The target is the bacterial transcriptional repressor NrdR.

Target sequence: MATPLIVKSSGERQDFNRDKLMRGIRVSCGKRPIASADIDRLVDRVEAHLQSLGQDEVSSRVVGDMVVEELKRLDPIAYVRYAIVYLGLDDLESVRAEIDVLLSEQSQRAALRASPPESIEPLEET

Starting antibody Fv, numbered sequentially along each chain: VH: EVQLVESGGDLVKPGGSLKLSCAASGFTFSKKWMSWVRQTPDKRLEWVATIKNDGSSTYYPDSVKGRFTISRDNAKNTLYLQMSSLKSEDSAMYYCARSLNNRFNLLYYWGQGTLVTVSA VL: DIVMTQSPSSLTVTAGEKVTMSCTSSQSLVYGLRTRNALTWYQQKPGQPPKVLIYWARIRRSGVPDRFTGSGSGTDFTLTISSVQAEDLAVYYCQNFYSNPITFGGGTKLELK

Folding the sequences together gives this model.
């Protein structure tokens, strides 16, 4: 199974490194009640998605965007830790702004789950 | 407090050149993407350029590509816009702007602007 | 390029009235899960730079009064001012930050009678 090359914003190219990605995610998940198996499954889903693109190269942003979407589902606090680095949130206002939109998203998801059963929407890929 | 102070706006003739500066303070300048946005006399807003935090990548719309160069000096906390081959349609108030984060060009902080007038 | 279209181009209202203005994008601004839309609303008062009012289509910037509400999704977005006050006289712009080039609407000018 072939994964694409990862193109950094600098133009530098790297092979997809599953173990490196796994270690980075575990840092964000430190001291959170997250099973190691759940982190393994998250990385498996990211790897499978990259394989399904059928592209020789993808931006590192594609990988980062997938990880943040998976982390939001898994543990919002681990997501915030990851986002501080991934989004460059280096002041309190930028962190507050991200927390505000995350809380808004959670409220919207709660409202959607209260919708009639026929309102089933497939997951979107980004 | 984030502050962005533009300077260097002037009256120039068509075909001329001008270099704008933006002094930044109140944040770690070297960690943030920076942008220029202009507002023409009819009050329309147009994005002009973006530069990544380390200067490794620059982005321009077609309207200014090849004529304008965004640059930064992280040691001086200063953003620049070098403009050349100026046209009358380049007359505008030029704003220095900073994104909220380094993923999305959500322009959260703006300076007061510097006026560029291109006329014969 | 994503074209941002605002309507109306101007509004004249009486203080205390509810104001609604529209912003339409030429393609969807939905990012990630269907709950984020890459749209910013700016307020620009005379002689001042634009100021972020609402980001991600619905989140008020800290310090923005509750009378300002952003709504909509996909391609159709609305800014509502529930009871217009004198200090709300400004031009309001929407801006896509979904992709480059980031683009702005033409603005809606709000005036009081």
């Amino acid at each position: 199974m072939a994964t694409p090359l990862i193109v950094k914003s600098s133009g530098e190219r790297q092979d997809f490194n599953r173990d490196k990605l796994m270690r980075g995610i575990r840092v964000s998940c430190g001291k959170r009640p997250i099973a190691s198996a759940d982190i393994d499954r998250l990385v498996d889903r990211v790897e499978a998605h990259l394989q399904s693109l059928g592209q020789d190269e993808v931006s590192s942003r594609v990988v980062g965007d997938m990880v943040v979407e998976e982390l939001k589902r898994l543990d919002p606090i681990a997501y915030v830790r990851y986002a501080i680095v991934y989004l460059g949130l280096d002041d309190l206002e930028s962190v507050r702004a991200e927390i505000d939109v995350l809380l808004s998203e959670q409220s919207q998801r709660a409202a959607l789950r209260a919708s009639p059963p026929e309102s089933i929407e497939p997951l979107e890929e980004t | 407090e984030v502050q962005l102070v533009e300077s260097g706006g002037d009256l120039v003739k068509p075909g001329g050149s001008l270099k704008l500066s933006c002094a930044a303070s109140g944040f770690t300048f070297s960690k943030k993407w920076m942008s220029w946005v202009r507002q023409t006399p009819d009050k329309r807003l147009e994005w002009v350029a973006t530069i990544k935090n380390d200067g490794s990548s620059t982005y321009y719309p077609d309207s200014v590509k090849g004529r304008f160069t965004i640059s930064r000096d992280n040691a001086k906390n200063t953003l620049y816009l070098q403009m050349s081959s100026l046209k009358s349609e380049d007359s505008a108030m030029y704003y220095c702007a900073r994104s909220l984060n380094n993923r999305f060009n959500l322009l959260y902080y703006w300076g007061q602007g510097t006026l560029v007038t291109v006329s014969a | 390029d994503i074209v941002m279209t605002q309507s109306p181009s101007s509004l004249t209202v009486t203080a205390g009235e509810k104001v609604t203005m529209s912003c339409t994008s030429s393609q969807s601004l939905v990012y990630g899960l269907r709950t984020r839309n890459a749209l910013t609303w700016y307020q620009q008062k005379p002689g001042q730079p634009p100021k972020v009012l609402i980001y991600w289509a619905r989140i008020r910037r800290s310090g923005v009064p509750d009378r300002f509400t952003g709504s909509g999704s996909g391609t159709d977005f609305t800014l509502t001012i529930s009871s217009v006050q004198a200090e709300d006289l400004a031009v309001y712009y929407c801006q896509n930050f979904y992709s480059n080039p980031i683009t702005f609407g033409g603005g809606t000018k709000l005036e009081l009678k």

All structures and binding effects here are computed predictions, not experimental findings.

Does heavy Arg98Glu + heavy Tyr108Ser + light Arg36Leu help, hurt, or make no difference?

Result: It is predicted to hurt badly. Originally, heavy Arg98 forms a salt bridge with target Asp91, heavy Tyr108 hydrogen-bonds to target Glu93, and light Arg36 pairs with target Glu98 and Glu105. The variant cannot be placed reliably, plausibly because an acidic surface loses three partners at once.

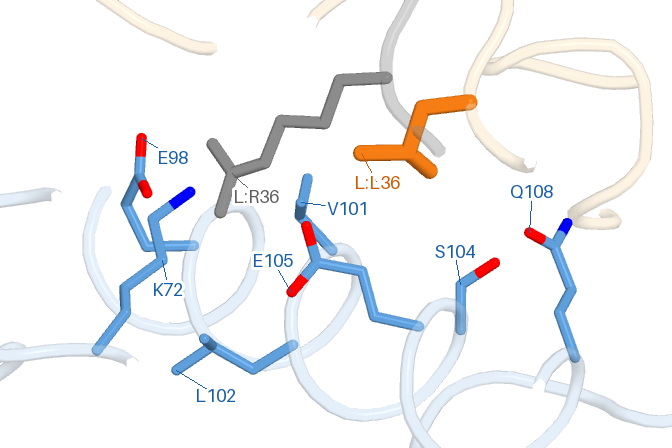
Light Arg36Leu near target Glu98, Val101 and Glu105, with the old side chain gray, the new one orange and target residues blue. Dashes in these pictures mark polar contacts in a single prediction; only those that persist from model to model count as bonds in the text.

What happens to binding with light Tyr31Lys + light Arg36Tyr + light Tyr55Phe?

Result: It probably deteriorates sharply. Light position 31 loses its hydrogen bond to target Asp65, and light Phe55 lacks the hydroxyl that reached the backbone of target Ala97. Light Tyr36 hydrogen-bonds to target Lys72 and Glu105 but cannot reproduce arginine's salt bridges.

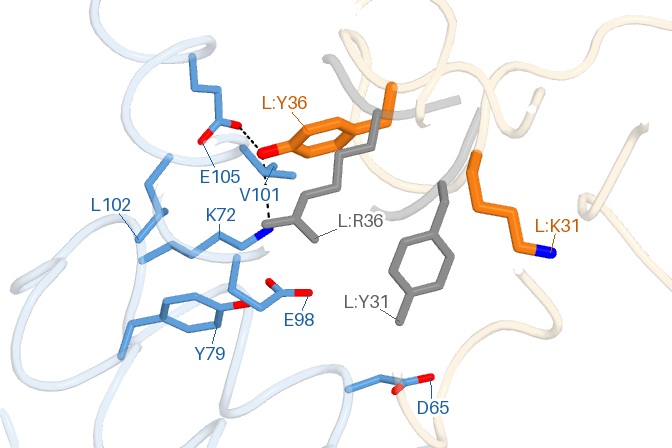
Light Arg36Tyr and Tyr31Lys near target Asp65, Lys72 and Glu105.

Is the light Arg34His + light Thr35Arg + light Arg36Met variant a stronger binder?

Result: No, it is predicted to bind about as well. Salt bridges to target Glu98, Glu105 and Glu121 disappear. In a shifted pose, however, light His34 lies against target Lys72, Arg73 and Glu105 and gains hydrogen bonds nearby, which may compensate. The starting antibody remains the parent sequence, the best so far, on which each new design is built.

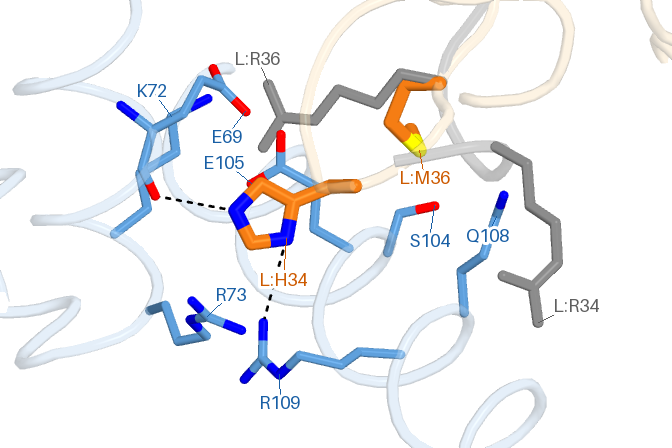
Light Arg34His and Arg36Met near target Lys72, Arg73 and Glu105, with the old binder overlaid on the new pose.

Does heavy Trp33Arg + heavy Tyr108Lys + light Arg34Met bind better or worse than the parent sequence?

Result: Worse, in the model. Heavy Lys108 pairs with target Glu93, but the salt bridges from heavy Arg98 to target Asp91 and from light position 34 to target Glu121 are gone. Heavy position 33 has no stable contact either way. One new charge pair apparently cannot offset the other changes.

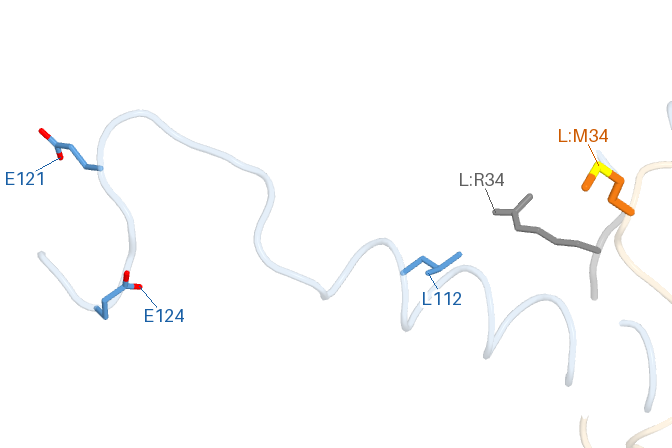
Light Arg34Met near target Leu112, Glu121 and Glu124.

How does heavy Asn101Glu + light Arg34Lys + light Ile59Tyr rate: helpful, harmful, or neutral?

Result: Neutral, by prediction. The pose shifts, and the larger light Tyr59 covers target Ser104 as well as Val101. Meanwhile, heavy Glu101 only grazes target Leu87, where asparagine had rested, and light Lys34 lets go of target Glu121. Gains and losses seem to cancel.

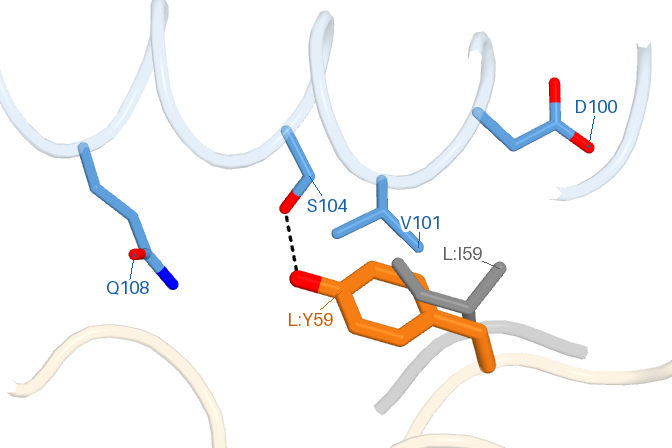
Light Ile59Tyr near target Val101 and Ser104.

How does binding respond to heavy Asn105Arg + light Arg58Asn + light Tyr98Leu?

Result: It probably stays level. Of the original residues, only light Arg58 even brushes the target, at Ser104 and Gln108. None of the replacements makes a lasting contact, which likely explains the indifference.

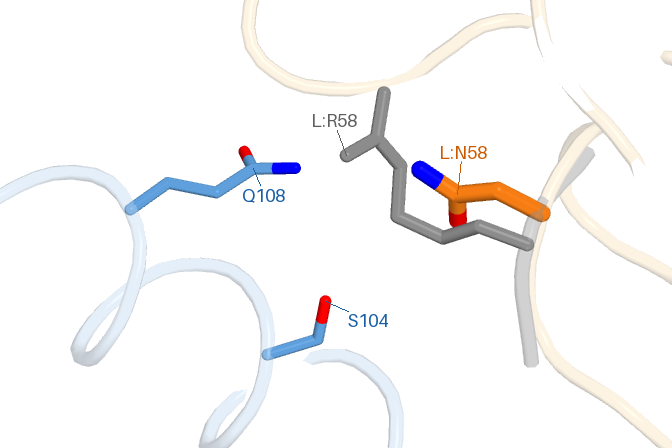
Light Arg58Asn near target Ser104 and Gln108.

Does light Arg34Pro + light Arg58Leu + light Ile59Leu make a stronger binder?

Result: No, it is predicted to be weaker. Light Leu59 extends from target Val101 to Asp100 and Ser104, while light Leu58 stays peripheral. Light Pro34 gives up the salt bridge to target Glu121, and neighboring light Thr35 loses target Glu105, perhaps because proline constrains the loop.

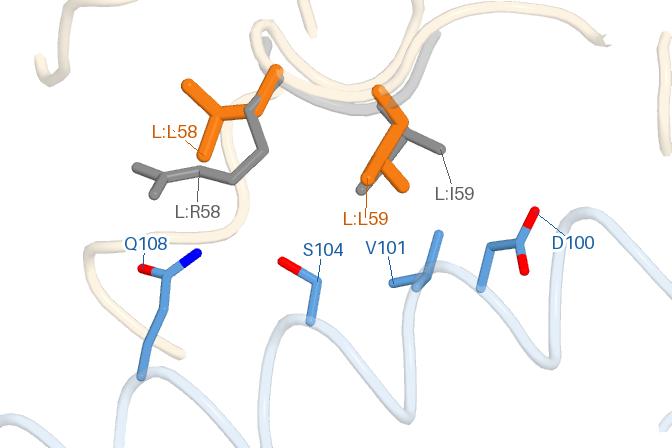
Light Ile59Leu and Arg58Leu near target Asp100, Val101, Ser104 and Gln108.

Is binding better or worse than the parent sequence's with light Leu33Phe + light Arg34Leu + light Ser99Glu?

Result: Better, as modelled. The pose shifts, and light position 33 moves from target Glu69 to lay its new ring against Asp65 and Val68. Light Leu34 trades the bridge to target Glu121 for contact with Tyr79, and its backbone hydrogen-bonds to target Lys72. Light position 99 makes no steady contact. Hydrophobic side chains may seat this loop better on the target's helices, though no replacement is tested alone. All three enter the parent sequence.

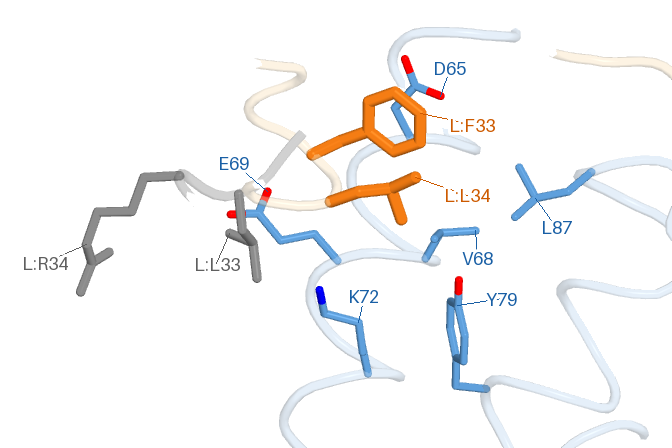
Light Leu33Phe and Arg34Leu near target Asp65, Val68, Lys72 and Tyr79, with the old binder overlaid on the new pose.

Is heavy Arg98His + light Thr35Lys + light Arg36Lys helpful, harmful, or neutral?

Result: Harmful to predicted binding. Heavy Arg98 now pairs with target Glu93, and histidine loses that link. Light Lys36 keeps target Glu105 but drops Glu98 and Val101, while light Lys35 finds no partner. Charge alone seems a poor substitute for arginine's reach and broad tip.

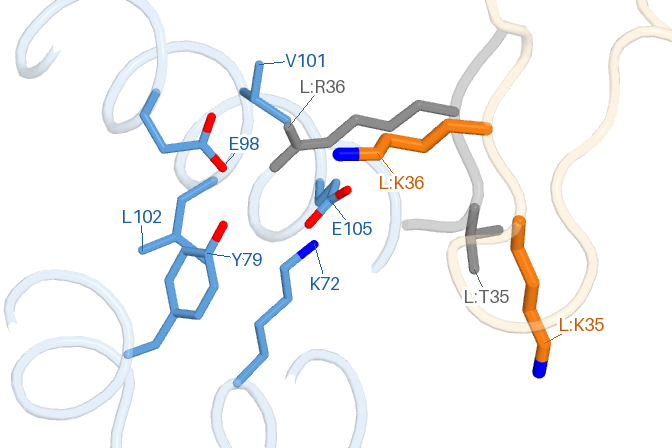
Light Arg36Lys and Thr35Lys near target Glu98, Val101 and Glu105.

What happens when the antibody carries heavy Asn101Gly + heavy Tyr109Ile + light Phe33Leu?

Result: Binding probably falls steeply. Heavy Ile109 cannot make tyrosine's hydrogen bond to target Glu93, and heavy Gly101 has no side chain to rest on target Leu89. As the pose shifts, light position 33 leaves target Asp65 and Val68 for Met66 and Glu69. Any of these could contribute.

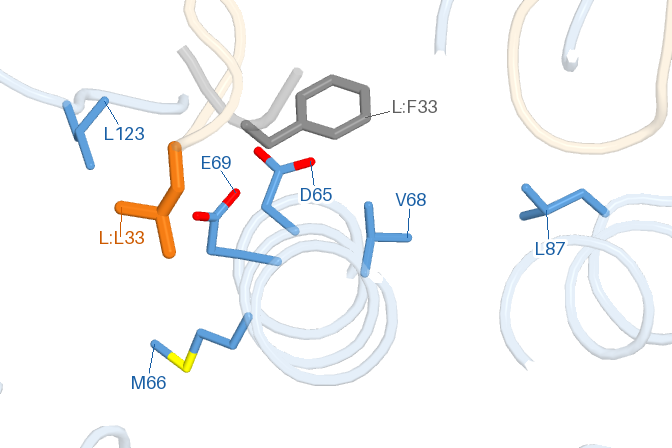
Light Phe33Leu near target Asp65, Met66, Val68 and Glu69.

Is the heavy Leu100Arg + light Leu34Ile + light Arg61Asn design a stronger binder?

Result: No, it is expected to be much weaker. Heavy Leu100 nestles against target Glu93, Ser94 and Ala97. Arginine there reaches target Asp100 but also approaches the positive Arg96, a possible source of repulsion. The pose moves, light Ile34 loses target Tyr79, and light Asn61 gives up a faint contact with target Glu93.

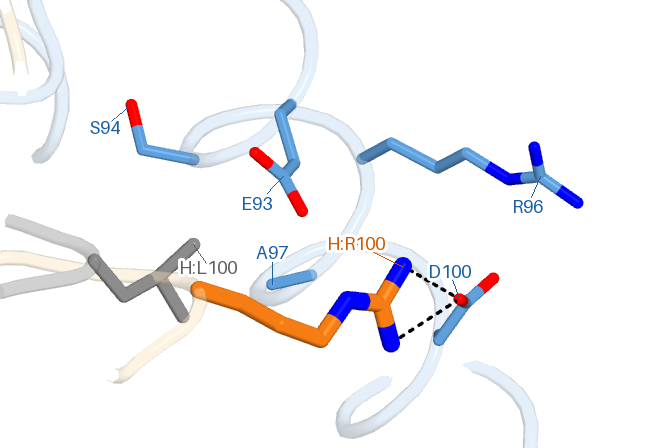
Heavy Leu100Arg near target Glu93, Arg96, Ala97 and Asp100.

Does heavy Tyr108Arg + heavy Tyr109Glu + light Arg36His leave binding better or worse?

Result: Far worse, by prediction. No dependable pose emerges, so only the old contacts offer clues. Both heavy tyrosines lean on target Glu93, which a glutamate might repel, and a mostly neutral histidine is unlikely to sustain light Arg36's salt bridges.

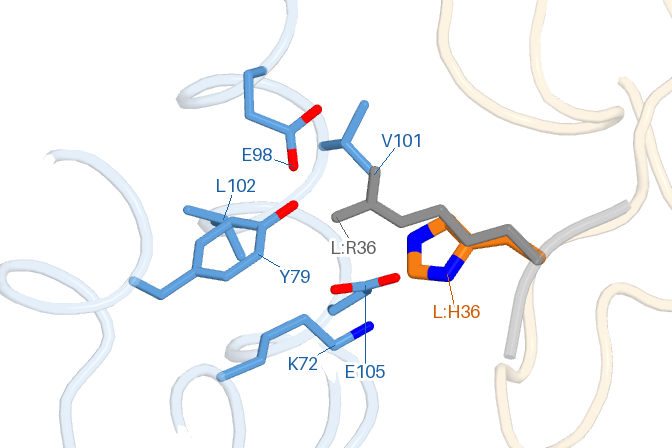
Light Arg36His overlaid on the earlier pose, near target Glu98, Val101 and Glu105.

Will heavy Asn102His + heavy Arg103Tyr + heavy Phe104Met help, hurt, or change nothing?

Result: It hurts in the model. Heavy Tyr103 keeps target Leu87 and hydrogen-bonds to Glu98, but forfeits the salt bridge to Asp65. In the altered pose, heavy His102 touches target Gly88 without the former backbone hydrogen bond, and heavy Met104 loses a marginal contact. The lost polar links may outweigh the new one.

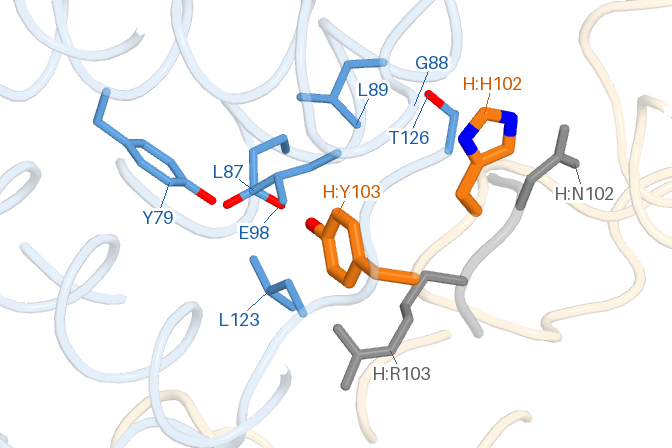
Heavy Arg103Tyr and Asn102His near target Leu87, Gly88 and Glu98.

What does heavy Leu100Ala + heavy Arg103Gly + heavy Tyr108His do to binding?

Result: It probably weakens it greatly. The bound arrangement is uncertain, but all three side chains shrink. That presumably strips away packing around target Glu93, Ala97 and Leu87, along with the salt bridge to target Asp65.

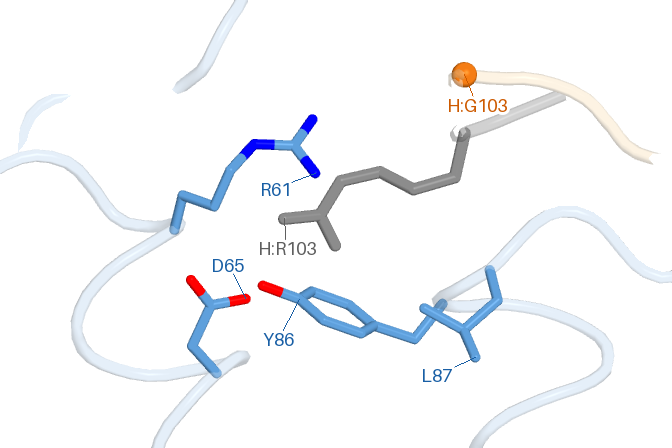
Heavy Arg103Gly overlaid on the earlier pose, near target Arg61, Asp65 and Leu87.

Does the heavy Tyr108Trp + light Ile59Thr + light Asn100Tyr variant bind more strongly?

Result: Yes, it is predicted to. Where tyrosine simply leaned on target Glu93, heavy Trp108 hydrogen-bonds to it and reaches target Ala97. Light Thr59 keeps target Val101 and adds Asp100, while light position 100 has no steady contact. Light Arg61 also gains a salt bridge to target Glu93. Tryptophan and threonine each combine nonpolar surface with a polar group, which may suit this mixed helix face. All three replacements join the parent sequence.

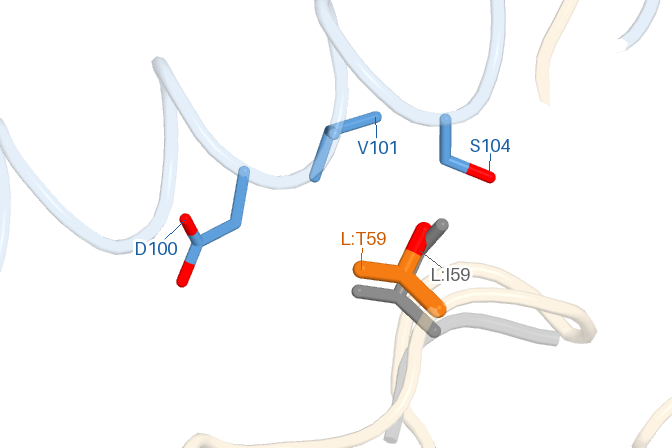
Light Ile59Thr near target Asp100, Val101 and Ser104.

Is heavy Ser57Ala + heavy Asn102Lys + light Thr35Gly better or worse than the parent sequence?

Result: Neither; computed binding looks about equal. Heavy Lys102 retains the backbone hydrogen bond with target Gly88, adding another with Leu87 and a salt bridge to Asp90. The other two positions had little or no contact to lose. The contacts do not explain why these gains bring no benefit, and the replacements are not kept.

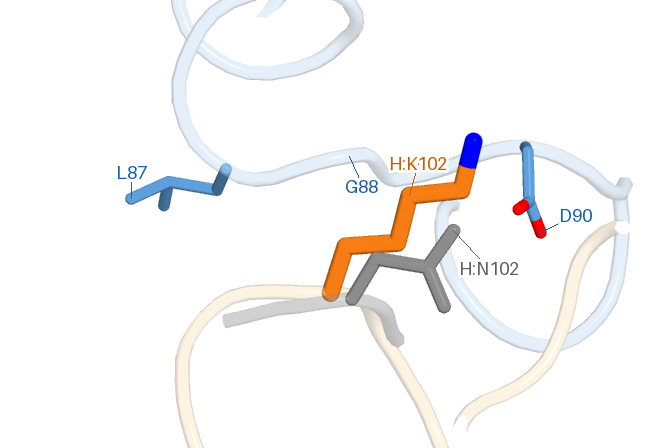
Heavy Asn102Lys near target Leu87, Gly88 and Asp90.

The best design overall carries heavy Tyr108Trp + light Leu33Phe + light Arg34Leu + light Ile59Thr + light Ser99Glu + light Asn100Tyr. It is predicted to bind better than the starting antibody, with a confidently modelled interface.

Final sequence: VH: EVQLVESGGDLVKPGGSLKLSCAASGFTFSKKWMSWVRQTPDKRLEWVATIKNDGSSTYYPDSVKGRFTISRDNAKNTLYLQMSSLKSEDSAMYYCARSLNNRFNLLWYWGQGTLVTVSA VL: DIVMTQSPSSLTVTAGEKVTMSCTSSQSLVYGFLTRNALTWYQQKPGQPPKVLIYWARTRRSGVPDRFTGSGSGTDFTLTISSVQAEDLAVYYCQNFYEYPITFGGGTKLELK

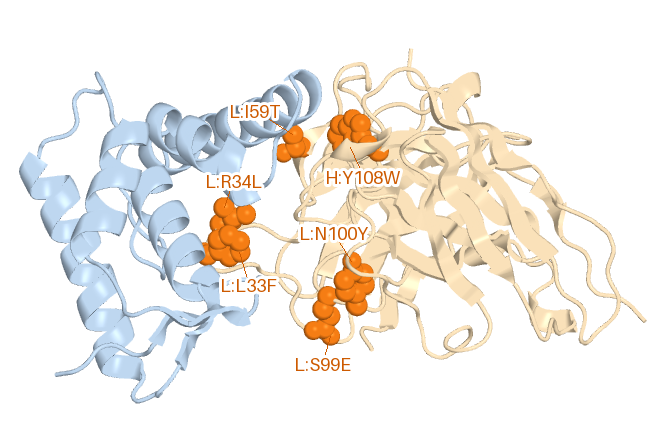
The final complex, with the target pale blue, the antibody pale orange and the changed side chains as orange spheres.

What does NrdR want from a binder? Replacements always came in groups, so the lessons for single positions are inferences. The predictions favor well-placed positive charges facing its acidic residues: heavy Lys32 at target Asp90 and Asp91, heavy Arg98 and light Arg61 at target Glu93, heavy Arg103 at target Asp65, and light Arg36 at target Glu98 and Glu105. They also favor leucine at heavy 100 and large hydrogen-bonding aromatics at heavy 108 and 109, around target Glu93 and Ala97. At light 33 and 34, they favor phenylalanine and leucine against target Val68 and Tyr79, while light 59 accepts varied side chains that cover target Val101.

The predictions argue against shrinking the contact residues of the heavy CDR3 loop or putting charges at heavy 100, 108 or 109. Replacing light Arg36 is risky too, tolerated only in a design where its loop finds new contacts. An extra salt bridge is no guarantee of a predicted gain, especially when existing contacts are lost along the way.